# Mutations in a minibinder against a Dysgonomonas DUF4919 domain-containing protein

The target was a DUF4919 domain-containing protein from Dysgonomonas.

Target sequence: MKKYLFIAVAMLGSVTIVNAQTVTKRVVDRTNKGDSKTHYNYLLLDAVNYSDAAYSRYEKLVQDVWDKKSNANLTKNKIEALEEIDKYLTTVKETPIYKGGESYQLAVLAYLSAVKDKVIALEHLGTLGDDANTDAIVYNKASAKFTDISNEAIDLRNNVRDKKSEYEKTFYIQK

Starting binder sequence: SEAFKGLSDKEQNDLFLAKPVHRFARRAVREGKNREAVLEMLAFQRERSKGSKPVAALLDSIRDALLAGDEEFLDSISF

Predicted structure:
Amino acid sequence: MKKYLFIAVAMLGSVTIVNAQTVTKRVVDRTNKGDSKTHYNYLLLDAVNYSDAAYSRYEKLVQDVWDKKSNANLTKNKIEALEEIDKYLTTVKETPIYKGGESYQLAVLAYLSAVKDKVIALEHLGTLGDDANTDAIVYNKASAKFTDISNEAIDLRNNVRDKKSEYEKTFYIQK
Amino acid sequence: SEAFKGLSDKEQNDLFLAKPVHRFARRAVREGKNREAVLEMLAFQRERSKGSKPVAALLDSIRDALLAGDEEFLDSISF
Repeated sequence: MKKYLFIAVAMLGSVTIVNAQTVTKRVVDRTNKGDSKTHYNYLLLDAVNYSDAAYSRYEKLVQDVWDKKSNANLTKNKIEALEEIDKYLTTVKETPIYKGGESYQLAVLAYLSAVKDKVIALEHLGTLGDDANTDAIVYNKASAKFTDISNEAIDLRNNVRDKKSEYEKTFYIQK
Repeated sequence: SEAFKGLSDKEQNDLFLAKPVHRFARRAVREGKNREAVLEMLAFQRERSKGSKPVAALLDSIRDALLAGDEEFLDSISF
């Protein structure tokens, strides 16, 4: 059981185990009980989208620290983001390859690794950008490294799109 | 902010990287120090952003305001 939406119920005189219901509908709702090739496609796509969301939350936090809207610990939050992306990476690694999906799955794995590298590079840059006395040479080197890693991630994300399209053309039944 | 709509992913990264350099420029004017270091950061980011016309123009404006000591203009910039 994953996570449920529970409706809190006033429990005057009766306790329905309200409770236990609403369970992990996310996975069930998303599968929509389609065929295996569609479920496989959604699993890979979700890993990409959730990893992108994890990065976006971390990037927003770095901006908030720079703008003095937060005093969050960037190292701690980096670790949490990486642990989350590692869960998606593990899920994809352990997913049996659906027929025709090998290149698609490999593209997703490479992209998720690149998202991790981007989080790591951003934490370094975030720390330097928060330090008013940062040396210009050190800052410029970190900025260049983040740019290079970001450009690589963009190329890998485009490759995921291309391999997903190839997978869909071969085996996906459009309705 | 209309100037920054429709940016490619690479241009969006260039825009993101302009944020800390803008903050350094504001601070340099406010505190009266580190101007040369910030000019070096600006020049570096400007060169890497030359394929991103709106971002390059933004960085040029930040540089000119830093050279002029124009804190009000630097504080007025939002992106």

All structures and effects on binding described here were computed, and none was measured.

## K10R

The binder mutation K10R increased predicted affinity over the starting design. In helix 1, K10 had rested against target N151 and I154. Arginine kept both contacts and added a salt bridge to target D155, probably because its longer side chain could reach the carboxylate. This mutant became the parent, the design on which further mutants were built and against which they were compared.

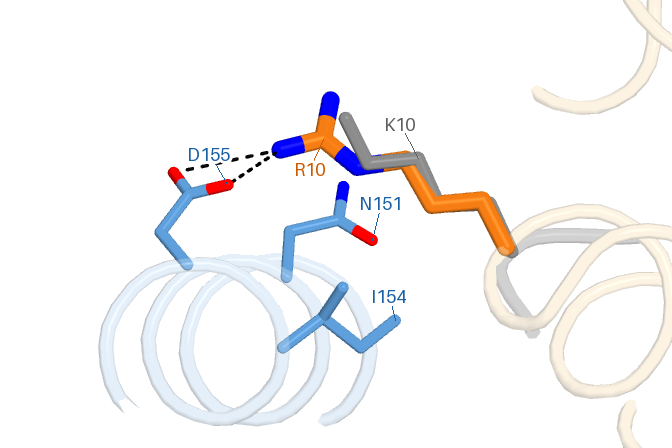
K10R beside target N151, I154 and D155, with the old side chain in gray, the new one in orange and target residues in blue. These views use one predicted model apiece and draw its polar contacts as dashes; only those that persist from model to model count as bonds in the text.

## P20H+V21M+R27F+M41I

Computed binding went down sharply with P20H+V21M+R27F+M41I. The binder shifted, its positions 20 and 21 lost contact with target Y139, and position 27 lost target A132. Binder I41 retained methionine's contacts with target A136 and Y139. Poorer packing around Y139 may have contributed, although the mutations' effects could not be separated here.

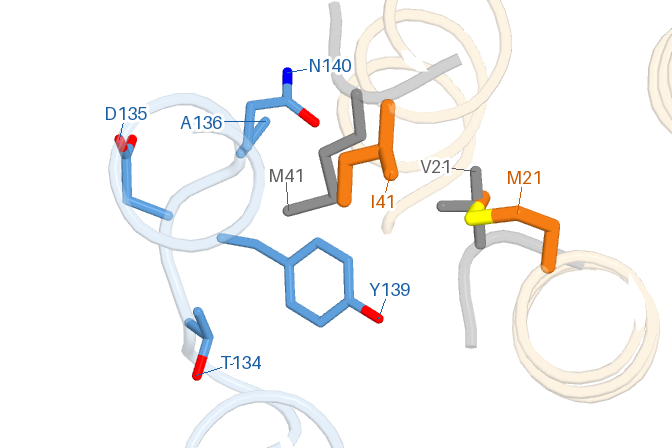
M41I and V21M with target T134, D135, A136, Y139 and N140.

## F44L

F44L was predicted to impair binding severely. In binder helix 2, F44 had spanned target N140 and A144, whereas leucine reached only N140. Nearby, binder M41 lost target Y139 and binder R48 lost target T147. The broad aromatic ring apparently covered this stretch of target helix better than a smaller, branched side chain.

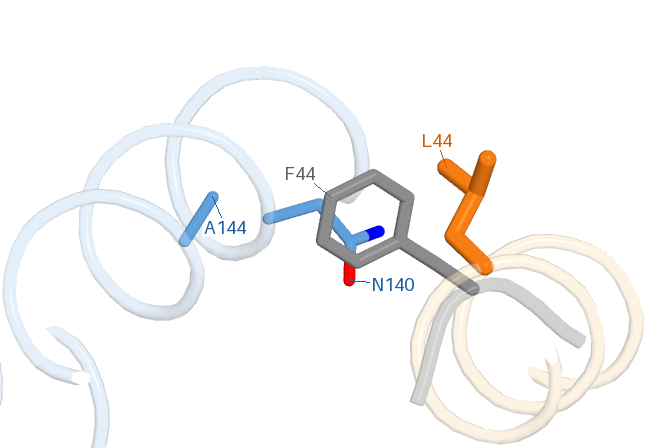
F44L with target N140 and A144.

## R23L+R48E

The R23L+R48E mutant underperformed the parent in silico. Binder R23 had lain against target W66 and hydrogen-bonded to its backbone, while binder R48 had bonded to the backbone of target A144 and formed a salt bridge with target D148. Both replacements only grazed the target, and the binder moved. Glutamate may also have been repelled by D148.

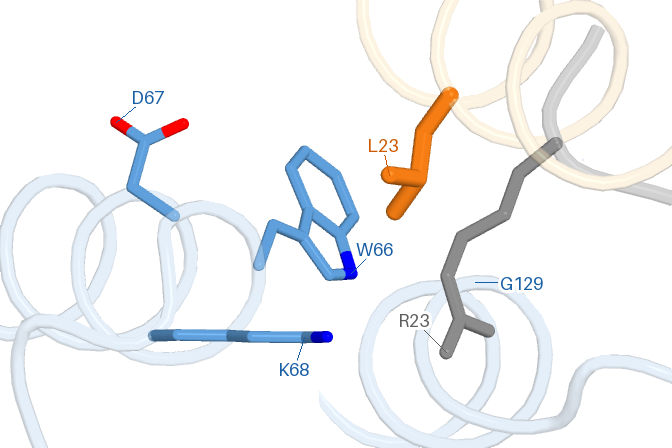
R23L with target W66, D67, K68 and G129.

## R23I

Predicted binding was reduced by R23I. Isoleucine stayed in contact with target W66 and removed a positive charge near target K68, but its side chain could not hydrogen-bond to the W66 backbone. That bond seemed to be worth more than relief from charge repulsion.

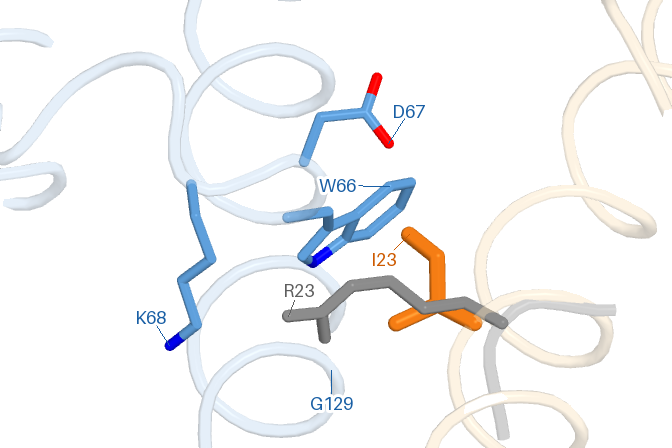
R23I with target W66, D67, K68 and G129.

## R10S+V21F

R10S+V21F caused a large decrease in predicted affinity. The binder could not be placed reliably, so no new contacts could be assigned. Serine presumably gave up the salt bridge to target D155, and phenylalanine may have been too bulky beside target Y139.

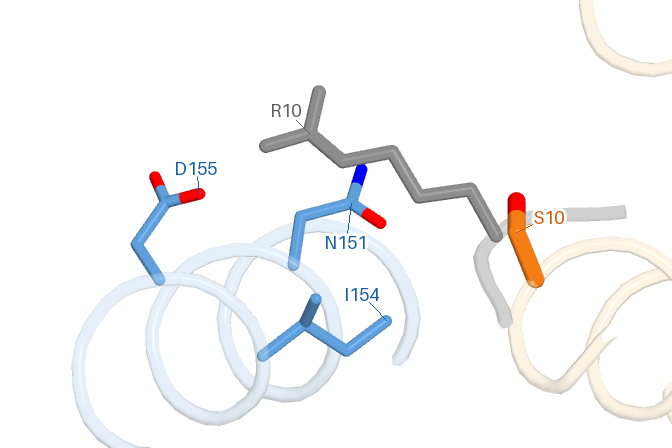
R10S with target N151, I154 and D155.

## F16Y+R27E+N34Y+F44H

With F16Y+R27E+N34Y+F44H, computed binding went far down. No dependable model of the complex emerged to explain the loss. In the parent, binder F16 sat among target E59, Q63, W66, L122 and F146. An added hydroxyl might have fitted this largely hydrophobic pocket poorly, but any of the other mutations could have been responsible.

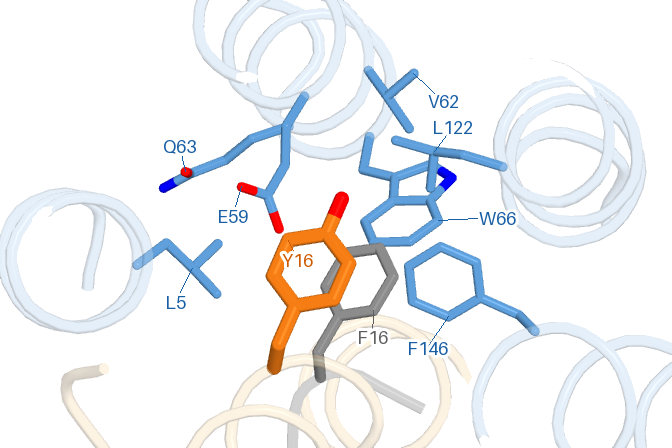
F16Y with target residues including E59, Q63, W66, L122 and F146.

## V21M

On its own, V21M greatly reduced predicted binding. Methionine still touched target Y139, but the binder repositioned and its E40 lost target A136. New polar contacts with target Q63 and D67 did not compensate. The longer side chain probably disturbed the fit, which could also account for part of the loss in the earlier mutant containing V21M.

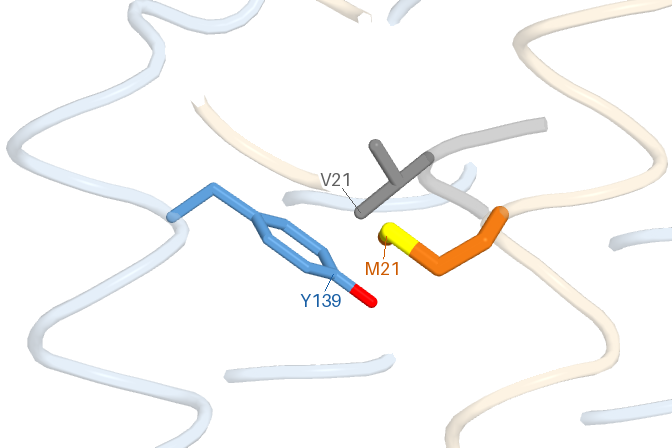
V21M with target Y139.

## M41Q

Predicted affinity decreased steeply for M41Q. Methionine had lain against target A136 and Y139, whereas glutamine met target N140 instead. The binder shifted, gaining polar contacts elsewhere but losing the packing of its R23 and F24 against target W66 and G129, respectively. The methyl group of A136 and the ring of Y139 appeared to need a nonpolar partner.

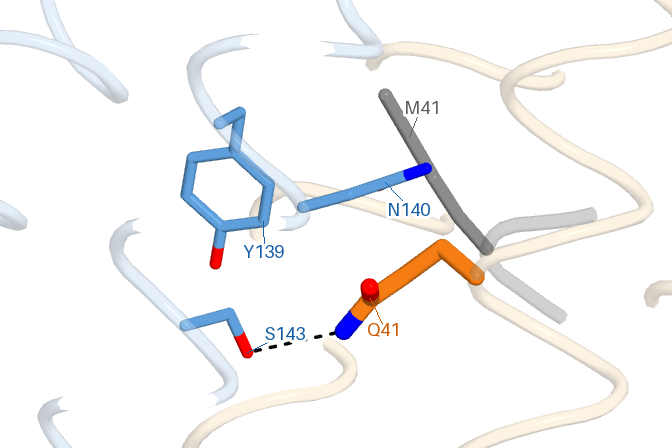
M41Q with target Y139, N140 and S143, the old binder superimposed on the new pose.

## F16W+R23H+F24L+A37W

F16W+R23H+F24L+A37W underperformed the parent by a wide margin in silico. Its position on the target was too uncertain for contacts to explain why. The tryptophans may have crowded the pocket lined by target W66 and F146 or the surface at target A136, but neither was tested alone.

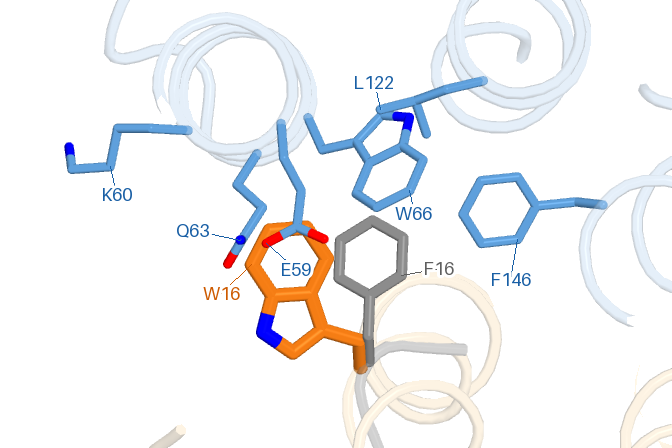
F16W with target E59, K60, Q63, W66, L122 and F146, the mutant superimposed on the parent's pose.

## F24R+E40V

F24R+E40V was predicted to impair binding strongly. Binder position 24 exchanged its packing against target G129 and Y139 for contact with target A132 and hydrogen bonds to the backbone of D131 and T134. Binder V40 still met target A136, but the binder moved and its V21 lost Y139. The new bonds to the loop seemed a poor substitute for nonpolar packing, although E40V may have shared responsibility.

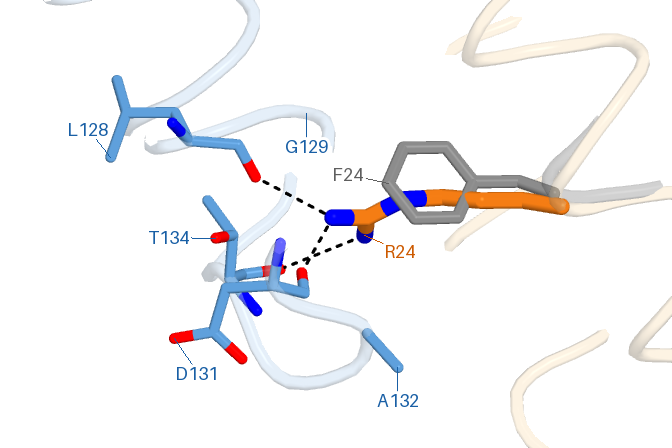
F24R with target L128, G129, D131, A132 and T134, the old binder superimposed on the new pose.

## V21H

Computed binding went down markedly with V21H. Histidine made only glancing contact with target Y139, and neighboring binder P20 lost that tyrosine too. Together with the methionine and phenylalanine mutants, this suggested that position 21 had little room for side chains larger than valine.

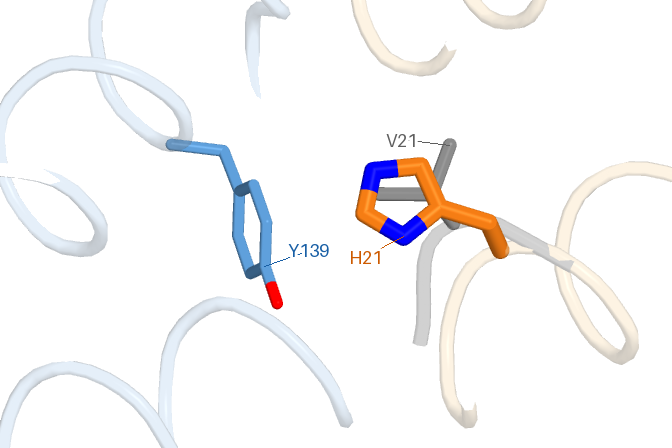
V21H with target Y139.

## F44Y+R48M

Predicted binding was much reduced in F44Y+R48M. Tyrosine preserved the contacts with target N140 and A144, and methionine those with target A144 and T147. However, binder position 48 lost its hydrogen bond to the A144 backbone and its salt bridge to target D148, and binder E40 lost target A136. The missing polar bonds were a plausible cause, though a cost from the tyrosine hydroxyl could not be excluded.

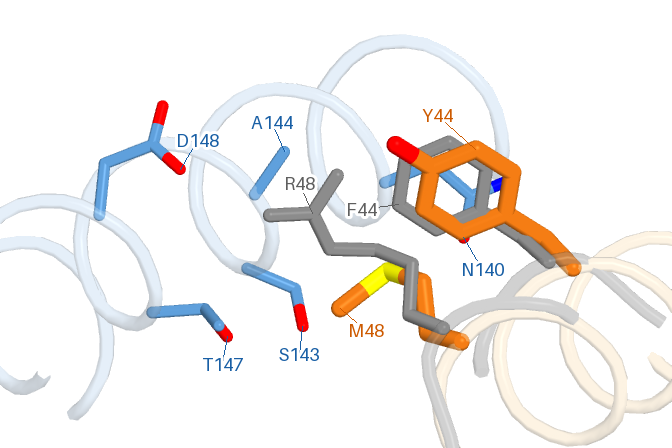
R48M and F44Y with target N140, S143, A144, T147 and D148.

## F24M+M41I

F24M+M41I outperformed the parent in silico. Both side chains remained hydrophobic and touched target Y139, with I41 keeping target A136 and M24 giving up target G129. Hydrogen bonds appeared from binder N34 to the backbone of target A132 and from binder R48 to target T147. Meanwhile, binder P20 and V21 lost Y139, and R48 lost its salt bridge. These mixed changes did not clearly explain the gain. The mutant, which retained K10R, became the parent.

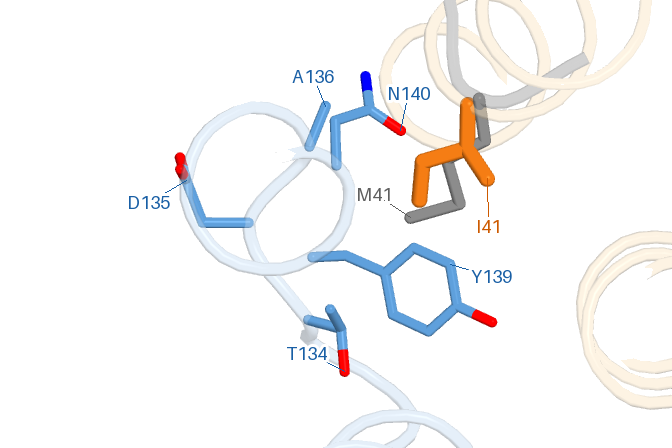
M41I with target T134, D135, A136, Y139 and N140.

## P20H+N34H+A37K+I41V

Predicted affinity increased with P20H+N34H+A37K+I41V, and these mutations were kept. Where proline had touched only target W66, binder H20 also reached target G129 and Y139, hydrogen-bonding to the tyrosine. Binder K37 replaced an alanine that scarcely reached the target, resting on target A136 and bonding to the backbone of A132 and T134, whose loop carbonyls likely suited its amino group. In the binder's loop, H34 traded a hydrogen bond for packing against target A132 and N133, while V41 in helix 2 kept target A136 and Y139.

Binder R48 regained its salt bridge, although binder K19, R27 and Q45 lost contacts. No single mutation could be credited. P20H, like M41I, had earlier appeared in a much poorer mutant alongside V21M, showing how a group's outcome could mislead about its members.

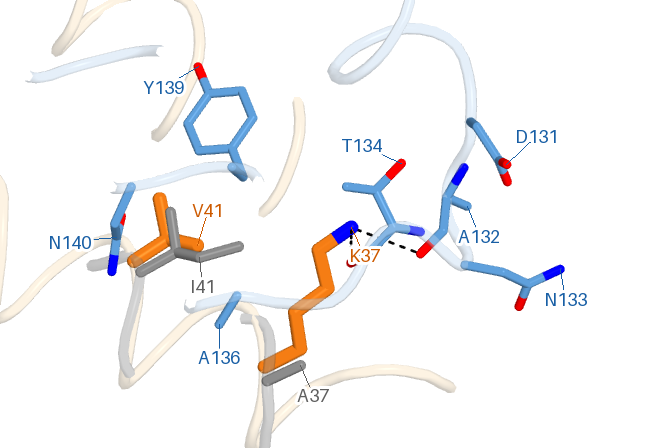
A37K and I41V with target residues including A132, T134, A136 and Y139.

## K10R+P20H+F24M+N34H+A37K+M41V

The best design overall carried K10R+P20H+F24M+N34H+A37K+M41V. Its predicted binding was greatly improved over the start, and its interface was modelled with confidence.

Final binder sequence: SEAFKGLSDREQNDLFLAKHVHRMARRAVREGKHREKVLEVLAFQRERSKGSKPVAALLDSIRDALLAGDEEFLDSISF

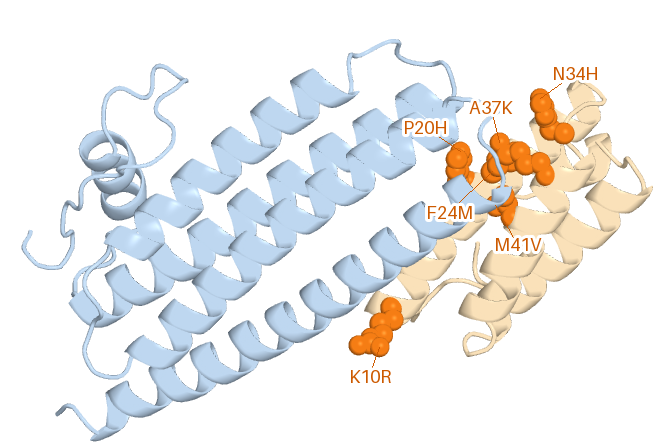
The final complex, with the target in pale blue, the binder in pale orange and side chains that differ from the start as orange spheres.

The predictions favored a hydrophobic center, with binder F16 in the pocket formed by target W66, L122 and F146, binder L17 beside F146, and binder F44 across target N140 and A144. Binder position 41 suited a nonpolar residue (methionine, isoleucine or valine) against target A136 and Y139. Around this center, the favored designs paired binder R10, R23 and R48 with target D155, D67 and D148, respectively, and placed hydrogen-bonding side chains at binder positions 20 and 37, facing target Y139 and the A132–T134 loop.

The predictions argued against enlarging binder V21, making position 41 polar, shrinking F44 to leucine or replacing R23 with an aliphatic residue. Less certainly, because these changes came only in combinations, they also disfavored a charge at binder position 24, larger rings at position 16, and removal of the positive charge at position 10 or 48.